A binder for this site on the bacterial ferric uptake regulation protein has to solve a mixed chemical problem. Lysines and arginines sit among exposed aromatic rings and small polar residues, next to a loop with accessible backbone. Covering the greasy parts risks burying a charge or hydrogen-bonding group without a partner.

Target sequence: MLNENSYEEIIDELRKIVKQKGLKYTEQREIVLSILLHAKEHLTAEEIYNQIKKDYPTSNVGIATVYRALSFLEEVDLITSITFGTEGKKYESNSKSHHDHLICTQCARIIEFIDEEIEKRQEKIAKNNKFKITSHTMQLYGVCENCQK

Starting antibody Fv: VH: DVQLQESGPSLVKPSQTLSLTCSVTGDIDEYDDYSWIRKFPGNRLEYMGFVDSGGLTIYNPSLKSRISITRDTSKNQYYLDLNSVTTEDTATYYCANNELKYWGQGTLVTVSA VL: DIVLTQSPATLSVTPGNSVSLSCRASQSIDKYLHWYQQKSHESPRLLIKYASELESGIPSRFSGSGSGTDFTLSINSVETEDFGMYFCQQDDSLPLTFGGGTKLEIK

Computed backbone of the complex, before any changes:
């Protein structure tokens, strides 16, 4: 959960990036980012769109606009996505604490986790190969408890 | 303000693949998505699908087994492939961007034995 | 898929008179309805977005209204350049869909 200061800092970063690229700032990009910053779960584009209609009923943000905003936000590294199957993506903001993912291939449920021993082993591997890790993601695909029944 | 132009064959035989190119010039926004739309004889319009700036595609379910939309950002070109065509695929094909604000001129493709 | 039903299919009008074109959605699409004009041998031209917002460069004699399922495009004092096809289009749900069109022709 973001506090108000962290939220404003991220929105200011978006404004700086848009200005640096010589683009017109639009509220649509800010609205989409805001939905993801306040989300507790990864969301699909359709879920984001439906939440926008609830939270910003007077805005002019159609479903295609949501897809365009997500592409921009991902390219500028303010959000990230997890692809499941061939059909879709779920999105989250990059402002969350680092975590890894278990992804159900049948229902697309995502379970976030951090394991300290895995993190330490990744650092050891990098050290042994004279690498400096700047980022990582670990995504484990399988079948969740509910889909195993 | 952008300009879009469709190009490709005007005649395709049944069972072949229809392949079209949309070339984009002008004041290009690299984050735009690009759509393909077709107009059948009798003035019925059908939205076929789009590709976004990151390569994500969303297709009309009626076409999903036959359609492929791709892009080459270095050339500002967007491609439509429609497999296994029949005479019912005869239509004028358009590309469009910016939430369907800017449209190409359209290109008529006839599917005939 | 969301079905957009336009009526009438053809509308004959004398230049100078005003007309209204109807578009009805098979379910609520909120304000996410757009209007296009297409003249013979031309590509579609966006007139109205989000039910009522006039696109830049479109004459003020065009206006749109409605929300939910019932939408109207109005043309006040039709000019000879206005004859052609008119389509509504929704972007509340994928796939995006168009209405069957209304042909506006000279009486």
């Amino acid at each position: 959960m973001l506090n108000e200061n962290s939220y404003e800092e991220i929105i200011d970063e978006l404004r700086k990036i848009v200005k640096q690229k010589g683009l017109k700032y639009t509220e649509q990009r800010e609205i989409v980012l805001s939905i993801l910053l306040h989300a507790k779960e990864h969301l699909t584009a359709e879920e984001i769109y439906n939440q926008i209609k609830k939270d910003y009923p007077t805005s002019n943000v159609g479903i295609a606009t949501v897809y365009r905003a997500l592409s921009f936000l991902e390219e500028v590294d303010l959000i990230t996505s997890i692809t499941f199957g061939t059909e879709g993506k779920k999105y989250e903001s990059n402002s969350k604490s680092h975590h890894d993912h278990l992804i159900c291939t049948q229902c697309a449920r995502i379970i976030e986790f951090i394991d300290e021993e895995i993190e330490k082993r990744q650092e050891k591997i990098a050290k042994n190969n004279k690498f400096k890790i700047t980022s990582h993601t670990m995504q484990l695909y399988g079948v969740c408890e509910n889909c195993q029944k | 303000d952008v300009q879009l132009q469709e190009s490709g064959p005007s005649l395709v035989k049944p069972s072949q693949t229809l392949s079209l190119t949309c070339s984009v010039t002008g004041d290009i926004d690299e984050y735009d998505d690009y759509s393909w739309i077709r107009k059948f004889p009798g003035n019925r319009l059908e939205y076929m699908g789009f590709v976004d700036s990151g390569g994500l595609t969303i297709y009309n379910p009626s076409l999903k087994s036959r359609i492929s939309i791709t892009r080459d950002t270095s050339k500002n070109q967007y491609y439509l492939d429609l497999n296994s065509v029949t005479t019912e695929d005869t239509a004028t094909y358009y590309c469009a961007n910016n939430e369907l604000k800017y449209w190409g001129q359209g290109t008529l493709v006839t599917v005939s034995a | 898929d969301i079905v957009l039903t336009q009526s009438p299919a053809t509308l004959s009008v004398t230049p100078g008179n005003s007309v209204s074109l109807s578009c009805r959605a098979s379910q609520s699409i909120d304000k996410y309805l757009h209007w296009y004009q297409q003249k013979s041998h031309e590509s579609p031209r966006l007139l109205i977005k989000y039910a009522s917002e006039l696109e830049s460069g479109i004459p003020s004699r065009f206006s749109g209204s409605g929300s939910g399922t019932d939408f109207t495009l109005s043309i006040n004092s039709v000019e000879t350049e206005d004859f052609g096809m008119y389509f509504c289009q929704q972007d509340d749900s994928l796939p995006l869909t168009f209405g069957g069109g209304t042909k506006l022709e000279i009486k």

Every structure and binding effect here is a computational prediction, with nothing measured. Numbering runs sequentially along each chain, with no antibody scheme. Binder residues are marked heavy or light, unmarked ones belong to the target, and the parent is the best design so far.

## Mutant 1: heavy E99F

Under heavy E99F, predicted affinity holds steady. The CDR-H3 glutamate packs against R68 and forms a salt bridge with it, whereas phenylalanine rests on A64. Meanwhile heavy D29 pairs with R68 and heavy S53 hydrogen-bonds to S71, which may offset the loss. The parent stays.

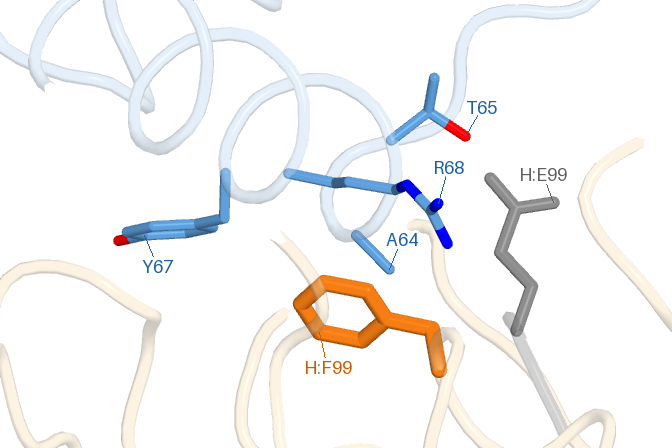
Heavy E99F near A64, Y67 and R68, with the old side chain gray, the new one orange and target residues blue. The close-ups each come from a single predicted structure, whose polar contacts are dashed; the text follows the consensus of the predictions, so the two can differ.

## Mutant 2: heavy D33S, light K31H

This variant, modelled with the target, is seemingly a stronger binder. Heavy 33 makes no steady contact as either residue. In CDR-L1, histidine keeps the lysine's hydrogen bonds to N60 and the S59 backbone but drops the one to the T58 backbone. Heavy D32 gains packing on R68, while light Y32 loses its bond to the V61 backbone. These contacts don't clearly explain the gain, and neither swap can be credited alone. Both carry forward.

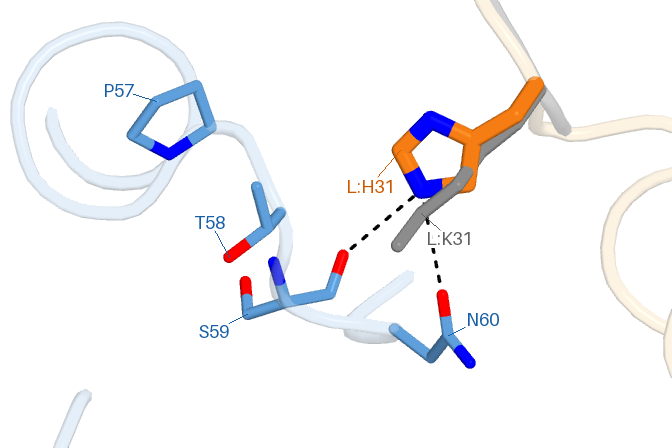
Light K31H beside P57, T58, S59 and N60.

## Mutant 3: heavy I58D

Heavy I58D, in CDR-H2, is predicted to disfavor binding. Isoleucine packs on the Y67 ring, while aspartate finds no steady partner. A short, charged side chain is probably a poor replacement for that hydrophobic contact, and the swap is dropped.

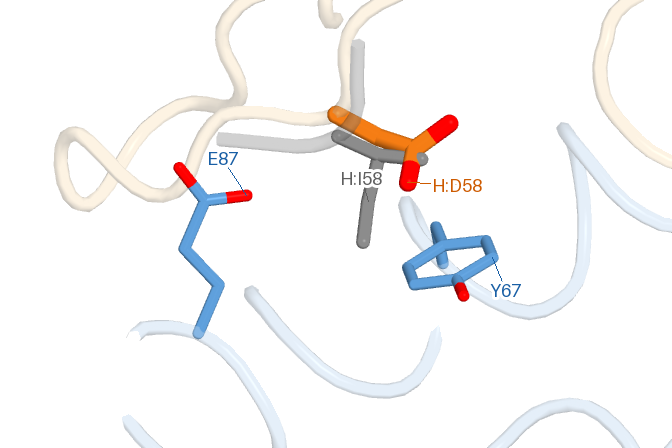
Heavy I58D with Y67 and E87.

## Mutant 4: heavy D32W, heavy F50L

With these swaps, predicted affinity falls sharply. In the parent, heavy D32 lies against R68 and heavy F50 against Y67, but the mutant cannot be placed reliably. Tryptophan may crowd the arginine, or leucine may cover the tyrosine poorly. Neither is kept.

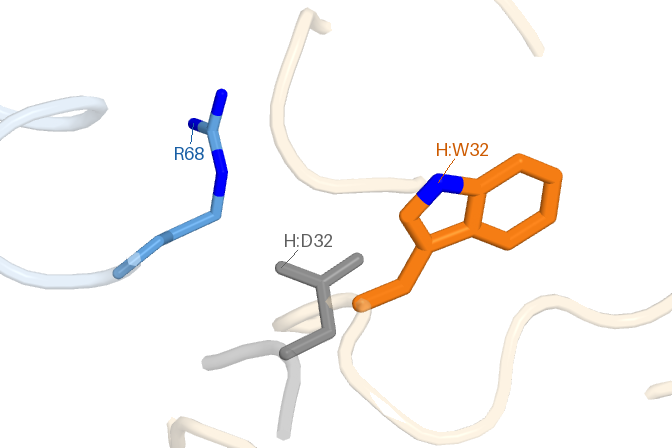
Heavy D32W next to R68.

## Mutant 5: heavy N98L, light D91S

Modelled with the target, this pair looks like a much weaker binder. Heavy N98 hydrogen-bonds to the A64 backbone and packs on A64 and R68, while light D91 makes a backbone-to-backbone bond with I63. The mutant has no trustworthy pose to compare. Leucine cannot supply the amide's hydrogen bond, but either swap could be responsible, and both are dropped.

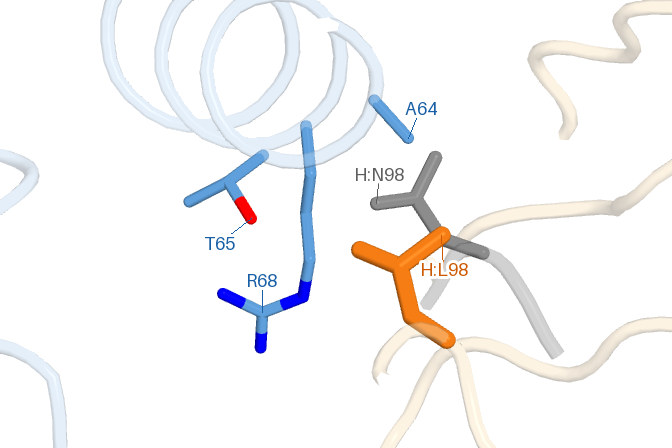
Heavy N98L among A64, T65 and R68.

## Mutant 6: heavy F50V, light Y50P

Together these swaps are predicted to disfavor binding strongly. They remove the ring that packs on Y67 and the CDR-L2 tyrosine that lies against N60 and bonds to its backbone. No convincing complex emerges. Valine has less reach and proline may distort its loop, though their effects can't be separated. The parent stands.

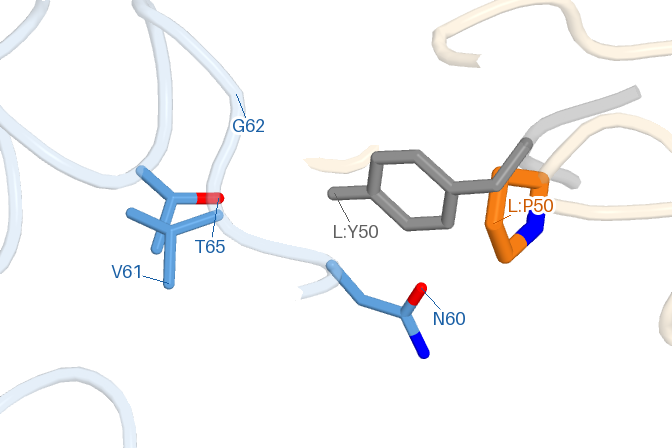
Light Y50P with N60, V61, G62 and T65.

## Mutant 7: heavy Y31G, light L94F

Under this pair, computed affinity drops steeply. Heavy Y31 hydrogen-bonds to K21 and nestles among K21, L23, F72 and E75, and light L94 sits on I63 and Y67. The mutant's placement is uncertain. Glycine would leave the tyrosine's patch bare, and phenylalanine may be too bulky for the leucine's spot. Neither carries forward.

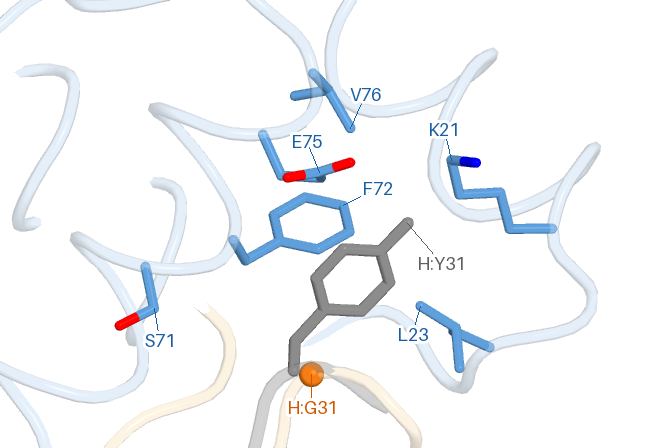
Heavy Y31G, laid onto the earlier design's pose, with K21, L23, F72 and E75.

## Mutant 8: heavy L56F

The heavy L56F model appears to bind more tightly. Leucine touches Y67 and K89, whereas phenylalanine touches only K89, where a ring can lie along the lysine's carbon chain. Heavy S53 takes over hydrogen bonding to S71 from heavy D52, and heavy E99 gains packing on T65. The benefit may come partly from this resettling. This becomes the parent.

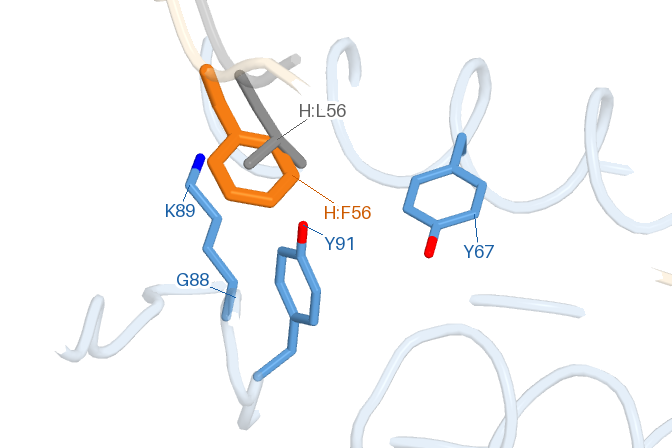
Heavy L56F beside Y67, K89 and Y91.

## Mutant 9: heavy D32L, light Y50W

These swaps are predicted to work heavily against binding. Heavy 32 trades its salt bridge with R68 for packing on S71, F72 and E75. Tryptophan spreads over N60, V61 and G62 but lacks the tyrosine's bond to the N60 backbone. Heavy D29 also loses its salt bridges to R29 and R68, and heavy Y31 its bond to K21. The extra packing apparently cannot repay the lost polar pairing, so both swaps go.

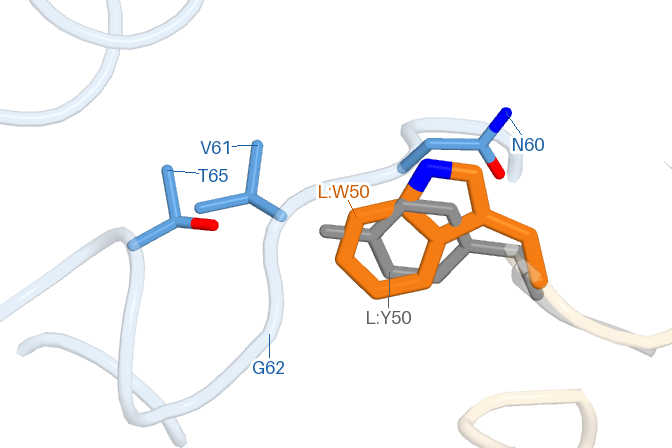
Light Y50W against N60, V61, G62 and T65.

## Mutant 10: light D91S

With light D91S alone, predicted affinity plunges. In this parent the CDR-L3 aspartate packs on G62 and hydrogen-bonds to the backbones of I63 and A64, while the serine version yields no dependable pose. The carboxylate plausibly caps the start of that helix, which a shorter, neutral serine would do less well. This swap could also suffice to explain mutant 5. Aspartate stays.

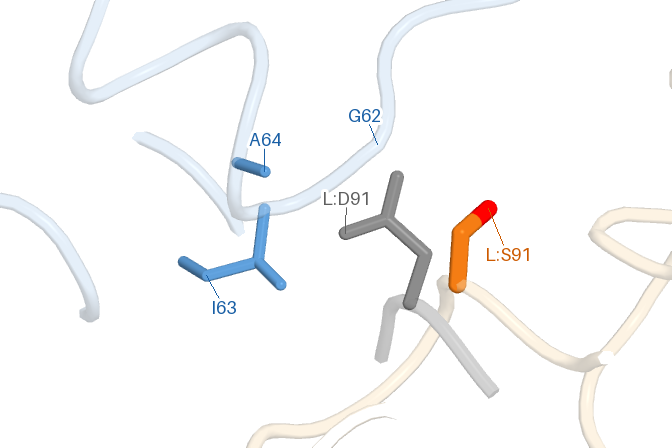
Light D91S by G62, I63 and A64.

## Mutant 11: light Y32Q, light Y50H

In the model, this variant seems a weaker binder. Light Y32 packs on Y49, K53, V61 and G62, but glutamine offers only a hydrogen bond to the V61 backbone. Histidine preserves the contacts of light Y50 with N60, although light H31 loses its bonds to S59 and N60. Lost packing at light 32 is a plausible cause, but it isn't isolated. The parent is unchanged.

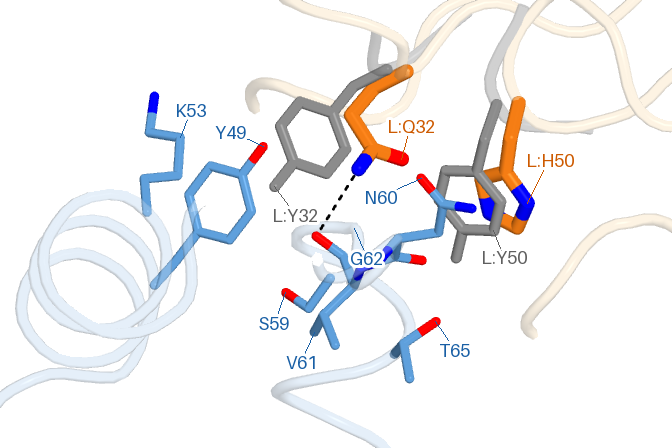
Light Y32Q and light Y50H with Y49, K53, N60, V61 and G62.

## Mutant 12: heavy F56Y

Heavy F56Y has a neutral predicted effect on binding. The ring still rests on K89, and tyrosine adds a hydrogen bond to the E87 backbone. That bond may merely replace one to water. Phenylalanine is retained.

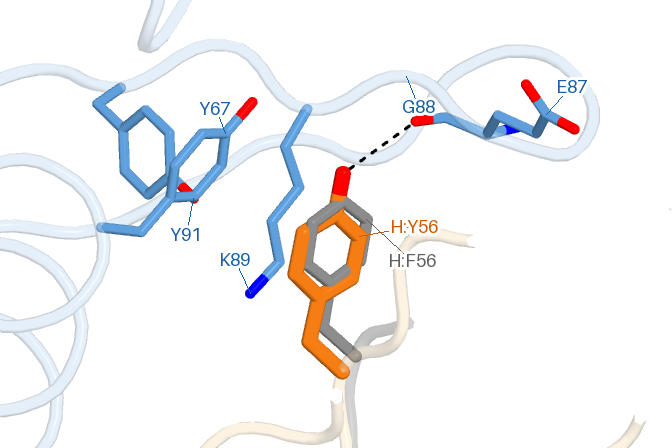
Heavy F56Y near E87, G88 and K89.

## Mutant 13: heavy E99Q, light Y32L

Under these swaps, expected affinity hardly moves. Glutamine only grazes T65, giving up the glutamate's hydrogen bond there and its salt bridge to R68. Leucine keeps the packing on Y49 and G62 but not on K53 or V61. Alongside mutant 1, this suggests that the heavy 99 charge is dispensable, and a smaller hydrophobe seems tolerable at light 32. Neither swap is adopted.

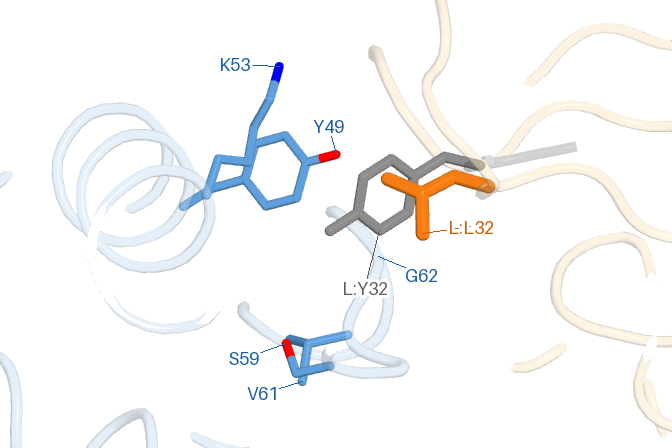
Light Y32L with Y49, K53, V61 and G62.

## Mutant 14: heavy I58F

The modelled heavy I58F variant seemingly binds less well. Phenylalanine loses the isoleucine's contact with Y67, which heavy F56 now touches, and heavy S53 lets go of S71 as heavy D52 bonds to it. Since aspartate also loses out here, the position probably needs isoleucine's shape as well as its hydrophobicity. Isoleucine stays.

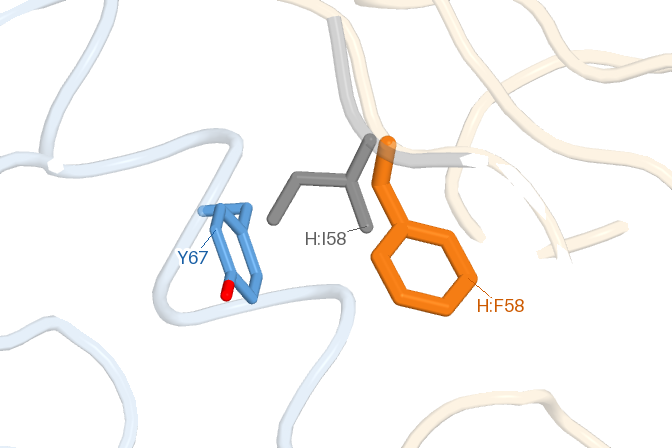
Heavy I58F beside Y67.

## Mutant 15: heavy D52L, heavy F56Q

These CDR-H2 swaps are predicted to favor binding. Aspartate touches only S71, while leucine also reaches Y67, and glutamine keeps the packing on K89. Heavy F50 gains contact with A64, and the heavy G54 backbone bonds to S71 and E75. Losses include the heavy D29 salt bridge to R68 and the heavy E99 bond to T65. Putting a hydrophobe in place of a charge beside Y67 may help, though the credit can't be divided. Both are kept.

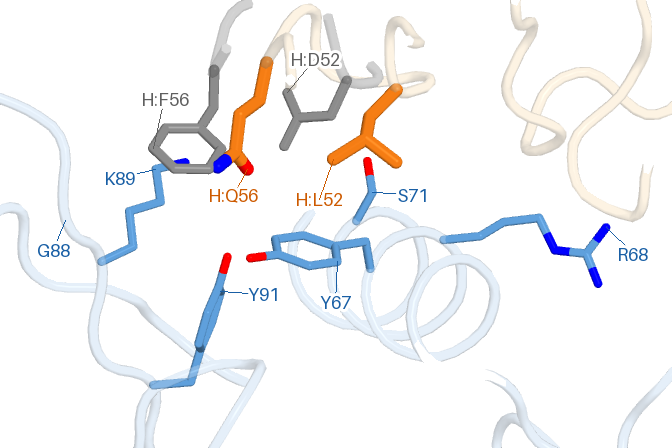
Heavy F56Q and heavy D52L with Y67, S71 and K89.

## What the target wants

Mutant 15 is the best design overall, with a confidently modelled interface and far better predicted binding than the start. Its net swaps are heavy D33S, D52L and L56Q, plus light K31H.

Final sequence: VH: DVQLQESGPSLVKPSQTLSLTCSVTGDIDEYDSYSWIRKFPGNRLEYMGFVLSGGQTIYNPSLKSRISITRDTSKNQYYLDLNSVTTEDTATYYCANNELKYWGQGTLVTVSA VL: DIVLTQSPATLSVTPGNSVSLSCRASQSIDHYLHWYQQKSHESPRLLIKYASELESGIPSRFSGSGSGTDFTLSINSVETEDFGMYFCQQDDSLPLTFGGGTKLEIK

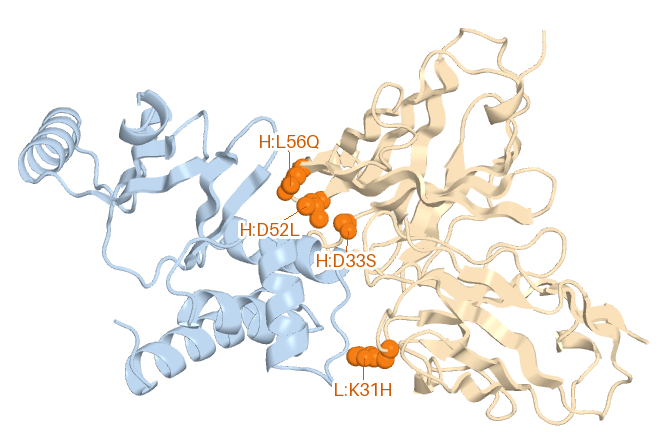
The final complex, target pale blue and binder pale orange, with side chains that differ from the start as orange spheres.

The predictions favor surrounding Y67 with well-fitted hydrophobes: heavy F50, L52 and I58, and light L94. They also favor polar partners for exposed backbone, above all light D91 at G62 to A64. Single swaps support heavy I58 and light D91 directly.

On the weaker evidence of paired swaps, the models prefer heavy Y31 in the L23/F72 patch, an acid at heavy 32 facing R68, and an amide at heavy 98 by A64. Light 32 seems to want a hydrophobic surface against Y49, and light 50 a ring that hydrogen-bonds to the N60 backbone. Heavy 99 is permissive, and heavy 56 accepts either a ring or, alongside heavy L52, a glutamine against K89.

The changes predicted to be worth avoiding are serine at light 91, an acid or a phenyl ring at heavy 58, and combinations that strip out interface aromatics or trade polar pairing for greasy bulk.